# Editing a nanobody against a YdhG-like protein

The target is a YdhG-like domain-containing protein from Micrococcales.

Target sequence: MVEAKTKPSDVSPDLLIDQAEPSGRREDARVLKEIMDRVTGEEAVVWGPTMIGYGSYRYTYESGHSGEAMILGFAPRKASMSIYGLQTWAPEELLEQLGKTKLGRDCIWVGRFSSLNLEVLEELVRLAWSRRKELQAMFPGDA

Starting nanobody, numbered sequentially along the chain: QVQLQESGGGLVQAGGSLRLSCAASGNISWRNFFGWYRQAPGKEREFVAAIINEVIKNYADSVKGRFTISRDNAKNTVYLQMNSLKPEDTAVYYCASNGKSYWGQGTQVTVSS

The two are predicted to dock like this:
């Protein structure tokens, strides 16, 4: 396991969103990008080829292998929206209030945002972003 | 709210081993972050080890190569395997979830020379 996560690229996040299917996925991706843009105050970066991410941290295994991961992000996929970074810090109570989701180890899967409480979604995004320096301190890497 | 309970501490001779356990209330299979911290008398709490997504691990330099963090989602438990223990490892060990929002009560580890 030499690399744990894909690396950022110069691809346009808006172009990736514009190409998402179906149209409901595009609509929800724009909502989520607006939330993450506003909460982070940073520009989104595509992590290839399908993920839109904000911030990063580096890590190095004891073996000397290293990687880079995004702090927050999402991927508009045909079957669902994949949302990354929320579970690292989320209180269980807050996740239970989010709405209709499936919880995976690496991400949360969401169908349509009409099934979510968007205030809770924004609070989760805010919490994860507020903890970024703590995460970076625990995983300082060589960068 | 998740509740965390550490166990497995005790008195051990230098060079010995202990395995700490952190039992969590609720299902942890979806949580991707856990950490171990320690606090010696008169010192600030310090980072020991963290695990993200079972494969992303980091350790404080002082314990690298001697300690191993792991998790067992079926048992809702996080572990810290501590080998080659030294007197300077003496501290109360805490596990944490989601940064430092949730802590256990701690378990005492005492390493005698």
């Amino acid at each position: 396991m030499v690399e744990a996560k894909t690396k950022p690229s110069d691809v346009s996040p808006d172009l990736l969103i514009d190409q998402a299917e179906p149209s409901g996925r595009r609509e929800d991706a724009r909502v989520l990008k607006e939330i993450m843009d506003r909460v982070t105050g940073e520009e989104a970066v595509v992590w290839g080829p399908t993920m839109i991410g904000y911030g990063s941290y580096r890590y190095t295994y004891e073996s000397g292998h290293s990687g880079e991961a995004m702090i927050l992000g999402f991927a508009p996929r045909k079957a669902s929206m994949s949302i990354y970074g929320l579970q690292t810090w989320a209180p269980e109570e807050l996740l239970e209030q989010l709405g209709k989701t499936k919880l995976g180890r690496d991400c949360i899967w969401v169908g349509r945002f009409s099934s979510l409480n968007l205030e809770v979604l924004e609070e989760l995004v805010r919490l994860a972003w507020s903890r970024r320096k703590e995460l970076q301190a625990m995983f300082p890497g060589d960068a | 709210q998740v509740q965390l309970q550490e166990s497995g501490g005790g008195l051990v001779q230098a060079g010995g081993s202990l395995r700490l356990s952190c039992a969590a209330s609720g299902n942890i299979s979806w949580r991707n972050f856990f950490g171990w911290y320690r606090q010696a008398p008169g010192k600030e709490r310090e980072f020991v080890a963290a695990i993200i997504n079972e494969v992303i691990k980091n350790y404080a330099d002082s314990v690298k190569g001697r300690f191993t963090i792991s998790r067992d989602n079926a048992k809702n438990t996080v572990y810290l395997q501590m080998n080659s223990l030294k007197p300077e490892d003496t501290a109360v060990y805490y596990c944490a979830s989601n940064g430092k929002s949730y802590w256990g009560q701690g378990t005492q580890v005492t390493v005698s020379s």

All structures and binding outcomes here come from computational prediction, and none has been measured experimentally.

## Round 1: K57I

K57I comes out behind the starting design in the prediction. The edit replaces a charged CDR2 side chain with a branched hydrophobic one. Neither version docks convincingly, so contacts cannot explain the difference. The start remains the reference, the best design so far.

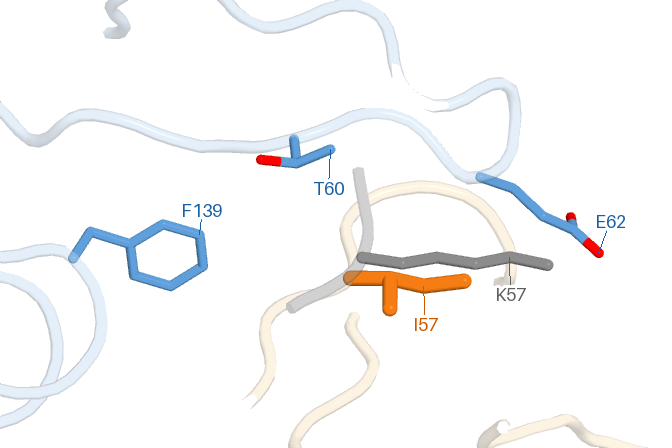
K57I near target T60, E62 and F139, with the old side chain gray, the new one orange and target residues blue. The close-ups each come from a single predicted structure, whose polar contacts are dashed; the description keeps to bonds found in a majority of the models.

## Round 2: S29N + F33Y + I56V

S29N + F33Y + I56V is predicted to diminish binding. Two CDR1 side chains gain polar groups and one in CDR2 shrinks. The placement on the target is still unreliable and no edit can be singled out. All three are dropped.

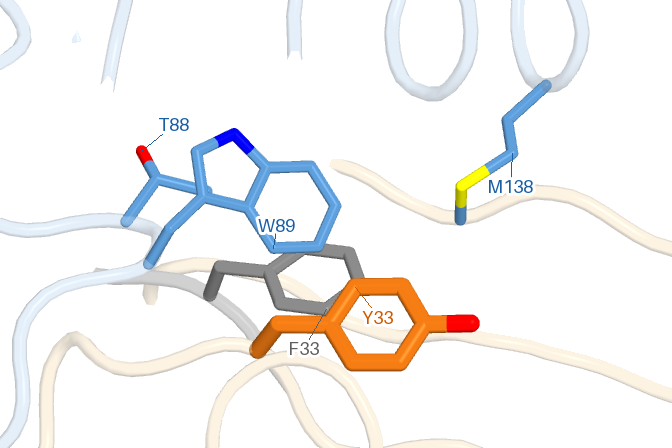
F33Y with target T88, W89 and M138.

## Round 3: S29I + F33G + Y59R

S29I + F33G + Y59R is predicted to be deleterious. The set removes aromatic rings from CDR1 and CDR2 and makes binder position 29 hydrophobic. With no trustworthy complex to inspect, the cause stays open and the reference stands.

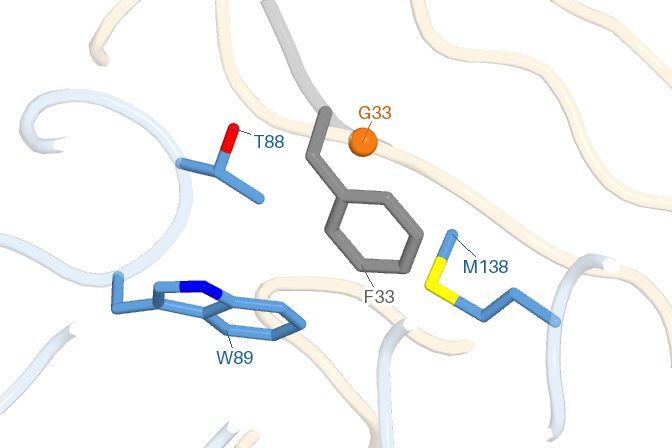
F33G with target T88, W89 and M138.

## Round 4: R31E

R31E falls behind the reference in the prediction. It reverses a charge in CDR1, but docking is uncertain with either residue, so no particular interaction accounts for the result. The binder keeps R31.

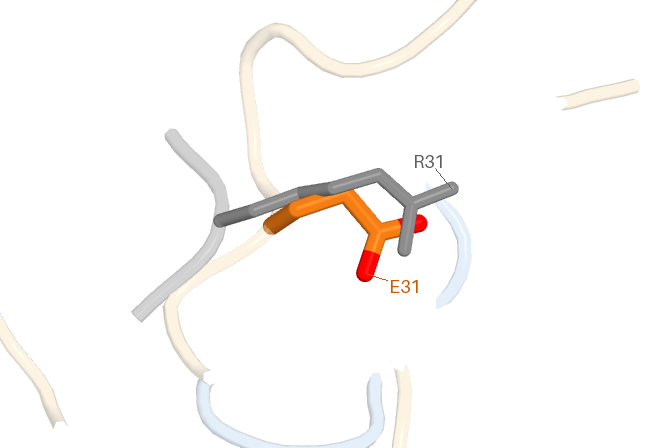
R31E, with the old binder laid onto the new pose and no target residue close enough to draw.

## Round 5: K100T

K100T is predicted to boost binding. The nanobody now settles into a credible pose, with T100 in CDR3 just grazing target W89, R131 and E134. Such light contact suggests that the gain comes from removing the lysine, whose length and positive charge may sit poorly beside target R131. This design becomes the reference.

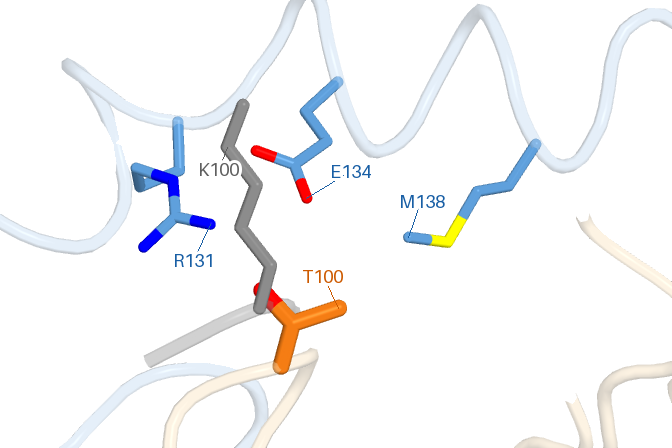
K100T with target R131, E134 and M138.

## Round 6: W30N

W30N comes out ahead in the prediction. In CDR1, the tryptophan lies against target E92 and L103, whereas the asparagine lies against L103 and G104. Both hydrogen-bond to target Q87 through their backbone. Binder S101 also gains contact with target P91, so shedding the bulky ring may let CDR3 seat more closely. N30 is carried forward.

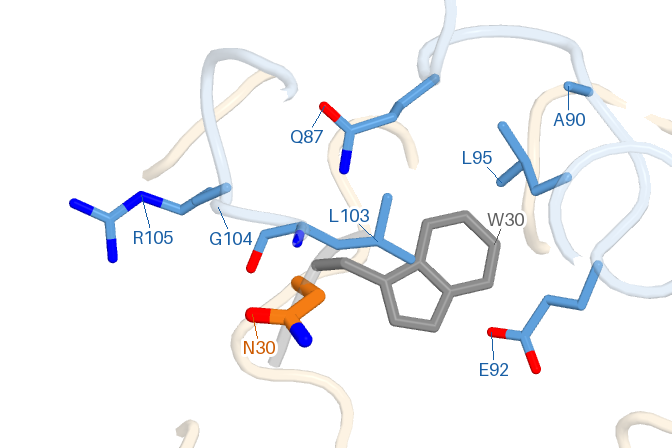
W30N with target Q87, A90, E92, L95, L103, G104 and R105.

## Round 7: N32Y

N32Y is predicted to be severely damaging. In the reference, N32 of CDR1 nestles against target Q87 and T88, hydrogen-bonding to T88 and to the backbone of R105. With tyrosine, the pose becomes unreliable. A large ring probably cannot reproduce the short amide's fit between these target loops, and N32 stays.

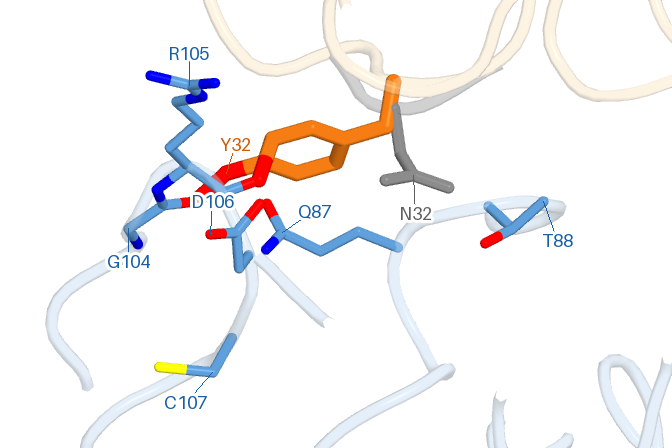
N32Y with target Q87, T88, G104, R105, D106 and C107.

## Round 8: N30Y

N30Y is predicted to diminish binding. Tyrosine preserves the backbone hydrogen bond to target Q87 and the contact with L103, but loses G104. Binder N32 also gives up its bond to the target R105 backbone, and binder S101 leaves target P91. As with tryptophan, an aromatic ring here seems to disturb the surrounding fit. The edit is discarded.

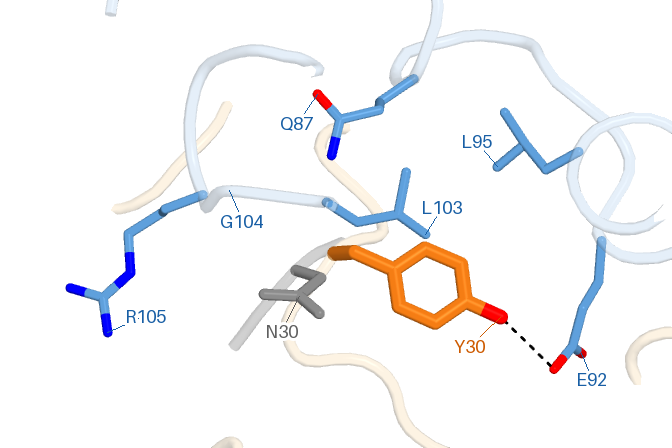
N30Y with target Q87, E92, L95, L103, G104 and R105.

## Round 9: I56E + S101H + Y102L

I56E + S101H + Y102L lands far behind in the prediction. In the reference, I56 of CDR2 rests on target Y59 and F139. In CDR3, S101 and Y102 flank target P91: S101 hydrogen-bonds to the W89 backbone, and Y102 to E93 and the E92 backbone.

The variant has no dependable pose. A charge against aromatic rings, crowding at 101 or the lost tyrosine hydroxyl could each contribute. None of the edits is kept.

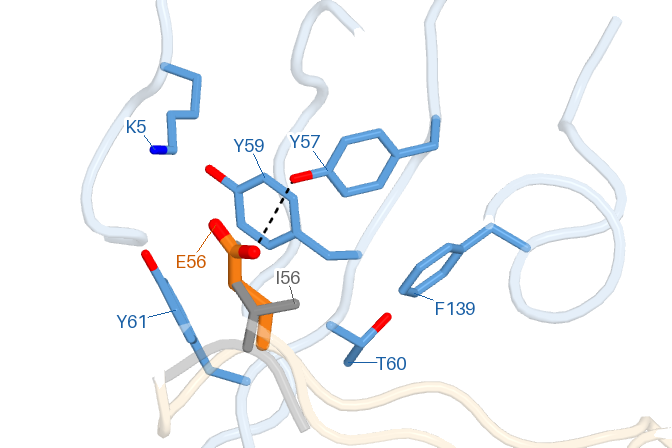
I56E with target K5, Y57, Y59, T60, Y61 and F139.

## Round 10: R31L + F33M + E54Y

R31L + F33M + E54Y is predicted to be strongly deleterious. The reference has salt bridges from binder R31 to target E92 and from binder E54 to target R105, while binder F33 packs against target T88 and M138. Removing both charges and the ring leaves no convincing complex, though the responsibility cannot be divided among them. The reference is unchanged.

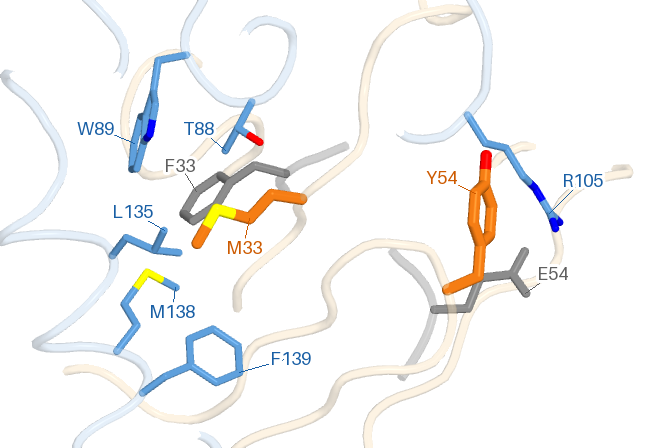
F33M and E54Y with target T88, W89, R105, L135, M138 and F139.

## Round 11: N53Q + E54L + Y102R

N53Q + E54L + Y102R is predicted to diminish binding sharply. Binder N53 and E54, in CDR2, both lie against target R105, with N53 hydrogen-bonding to D106 and E54 supplying the countercharge to R105. Binder Y102 holds the target's P91–E93 stretch.

After the edits, docking is no longer credible. E54 and Y102 have each now been replaced in two heavily penalized sets, which hints at their value without isolating it. The set is rejected.

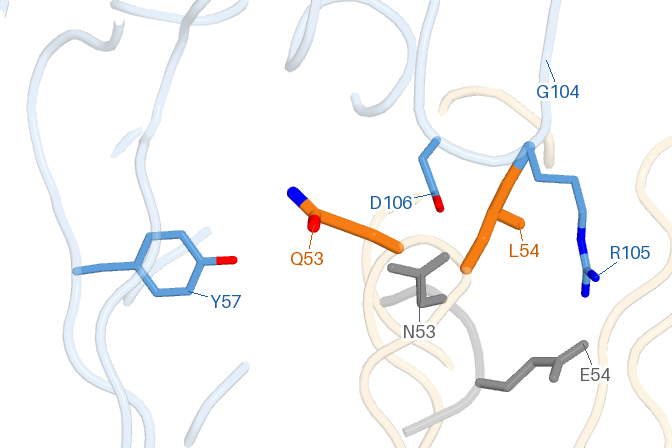
N53Q and E54L with target Y57, G104, R105 and D106.

## Round 12: N30G

N30G comes out behind in the prediction. Glycine retains the backbone hydrogen bond to target Q87 but has no side chain to reach L103 or G104, and binder N32 loses its packing against target T88. Taken with the aromatic variants, this suggests that position 30 suits an intermediate size. Asparagine remains.

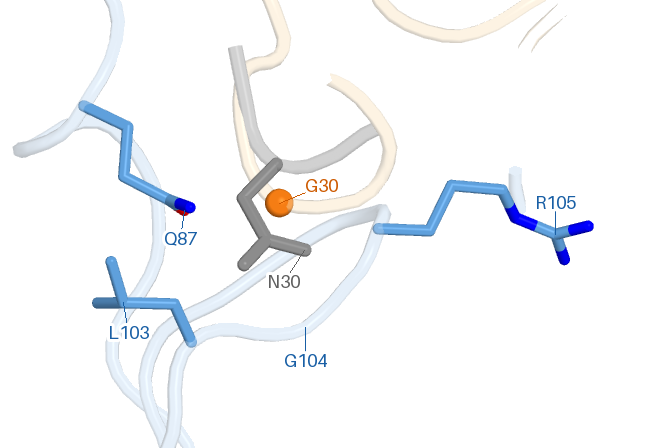
N30G with target Q87, L103, G104 and R105.

## Round 13: I52Y

I52Y is predicted to be highly damaging. I52 in CDR2 makes hydrophobic contact with the rings of target Y57 and F139, and with tyrosine the model no longer places the binder reliably. The longer, hydroxyl-tipped side chain probably overfills a space that suits isoleucine. I52 is retained.

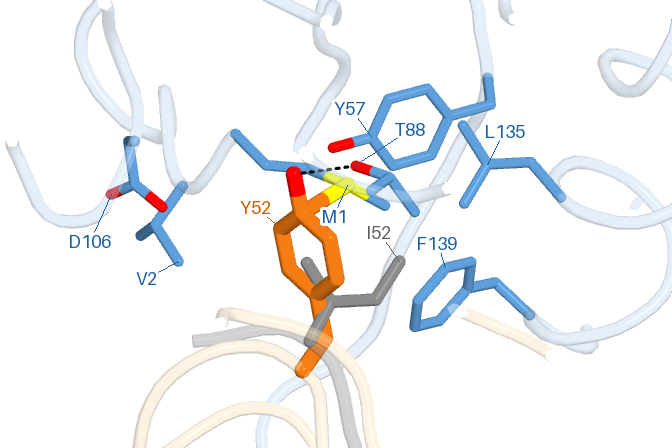
I52Y with target M1, V2, Y57, T88, D106, L135 and F139.

## Round 14: G99M

G99M trails the reference by a wide margin in the prediction. G99 in CDR3 forms a main-chain hydrogen bond with the backbone of target T88, and methionine leaves the whole pose in doubt. This close approach may depend on glycine's flexibility or its lack of a side chain. The glycine stays.

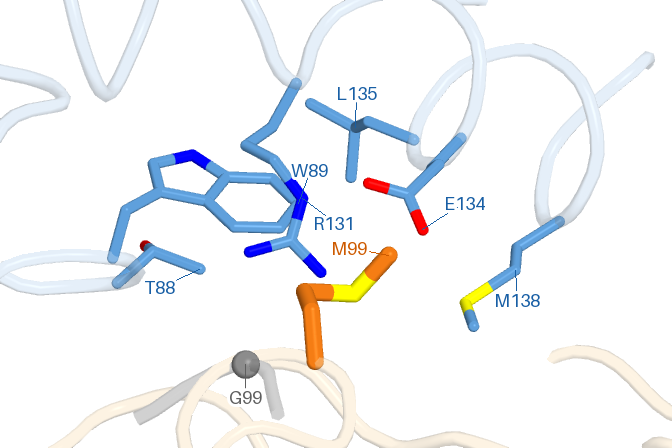
G99M with target T88, W89, R131, E134, L135 and M138.

## Round 15: S29N + N98R + S101T

S29N + N98R + S101T is predicted to boost binding greatly. Binder S29 only brushes target R105, whereas N29 hydrogen-bonds to it through its own backbone. In CDR3, R98 exchanges the asparagine's contacts with target A90 for a salt bridge to E92, a hydrogen bond to the Q87 backbone and packing against Q87 and W89. Binder T101 keeps the serine's contacts with target W89 and P91.

Elsewhere, binder F33 reaches target L135 and F139, and binder N32 gains packing against target R105 while losing it against Q87. The hydrogen bonds from binder N30 to target Q87 and from binder N32 to target T88 disappear. The charge pairing and broader hydrophobic contact may outweigh these losses, but no single edit can claim the gain. All three enter the reference.

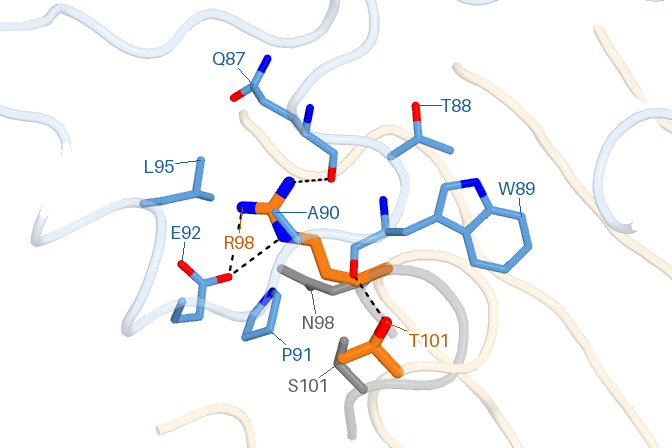
N98R and S101T with target Q87, T88, W89, A90, P91, E92 and L95.

## Round 16: N29R + N58A + R98N

N29R + N58A + R98N is predicted to be advantageous. Binder position 29 moves away from target R105: the arginine hydrogen-bonds to target T101, lies along L103 and bonds to E92 through its own backbone. In CDR2, A58 loses the asparagine's hydrogen bond to the target M138 backbone but packs against both M138 and F139. The restored N98 hydrogen-bonds to target E92 and the A90 backbone.

Binder N30 leaves target L103, packs against Q87 and hydrogen-bonds to the backbones of Q87 and A90. Target E92 loses its salt bridges to binder R98 and R31 and its contact with binder V2. The new hydrogen-bond network seems to compensate, although the edits' separate effects are unknown. All three are kept.

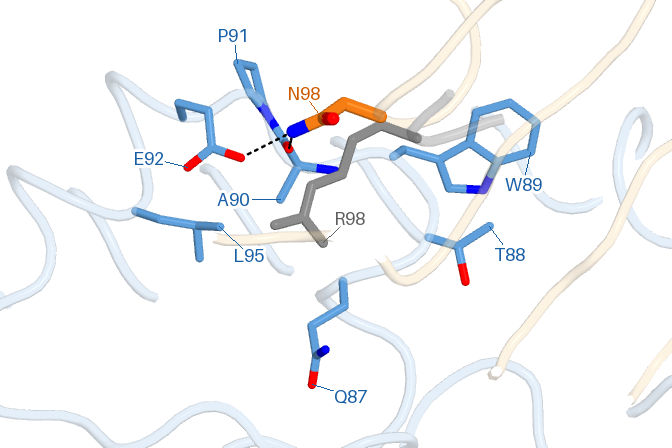
R98N with target Q87, T88, W89, A90, P91, E92 and L95.

## The final design

The round 16 design is the best overall. It has a confidently modelled interface and comes out far ahead of the start in the prediction, differing from it by S29R + W30N + N58A + K100T + S101T.

Final sequence: QVQLQESGGGLVQAGGSLRLSCAASGNIRNRNFFGWYRQAPGKEREFVAAIINEVIKAYADSVKGRFTISRDNAKNTVYLQMNSLKPEDTAVYYCASNGTTYWGQGTQVTVSS

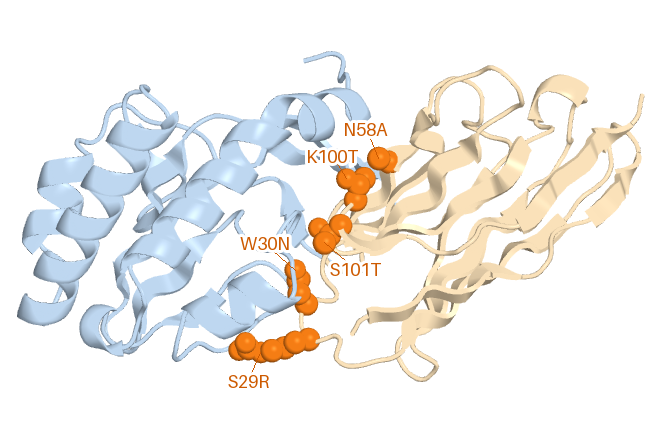
The final complex, with the target pale blue, the binder pale orange and side chains that differ from the start as orange spheres.

## What this target wants

Along the target's Q87–E93 stretch, the predictions favor compact residues that make hydrogen bonds, often to the backbone. Binder N30, G99 and N98 fill this role, with N32 bridging to the target R105 backbone. Beside them, binder T101 rests on target P91, Y102 bonds to E92 and E93, and T100 offers a short, neutral partner for target R131.

Around target Y59, Y61, M138 and F139, the predictions favor hydrophobic packing, supplied by binder F33, framework F47, I52, V55, I56 and A58. Polar and charged residues complete the modelled interface: binder N27 meets target E96, R29 reaches T101 and L103, N53 and E54 lie against R105, and K57 pairs with E62.

The best-supported choices, from single edits, are N30, N32, I52, G99 and T100. The predictions argue against aromatic rings or glycine at binder position 30, tyrosine at 32 or 52, methionine at 99 and lysine at 100. They also favor preserving the fit of the loops over pursuing salt bridges to target E92, which the best design does without.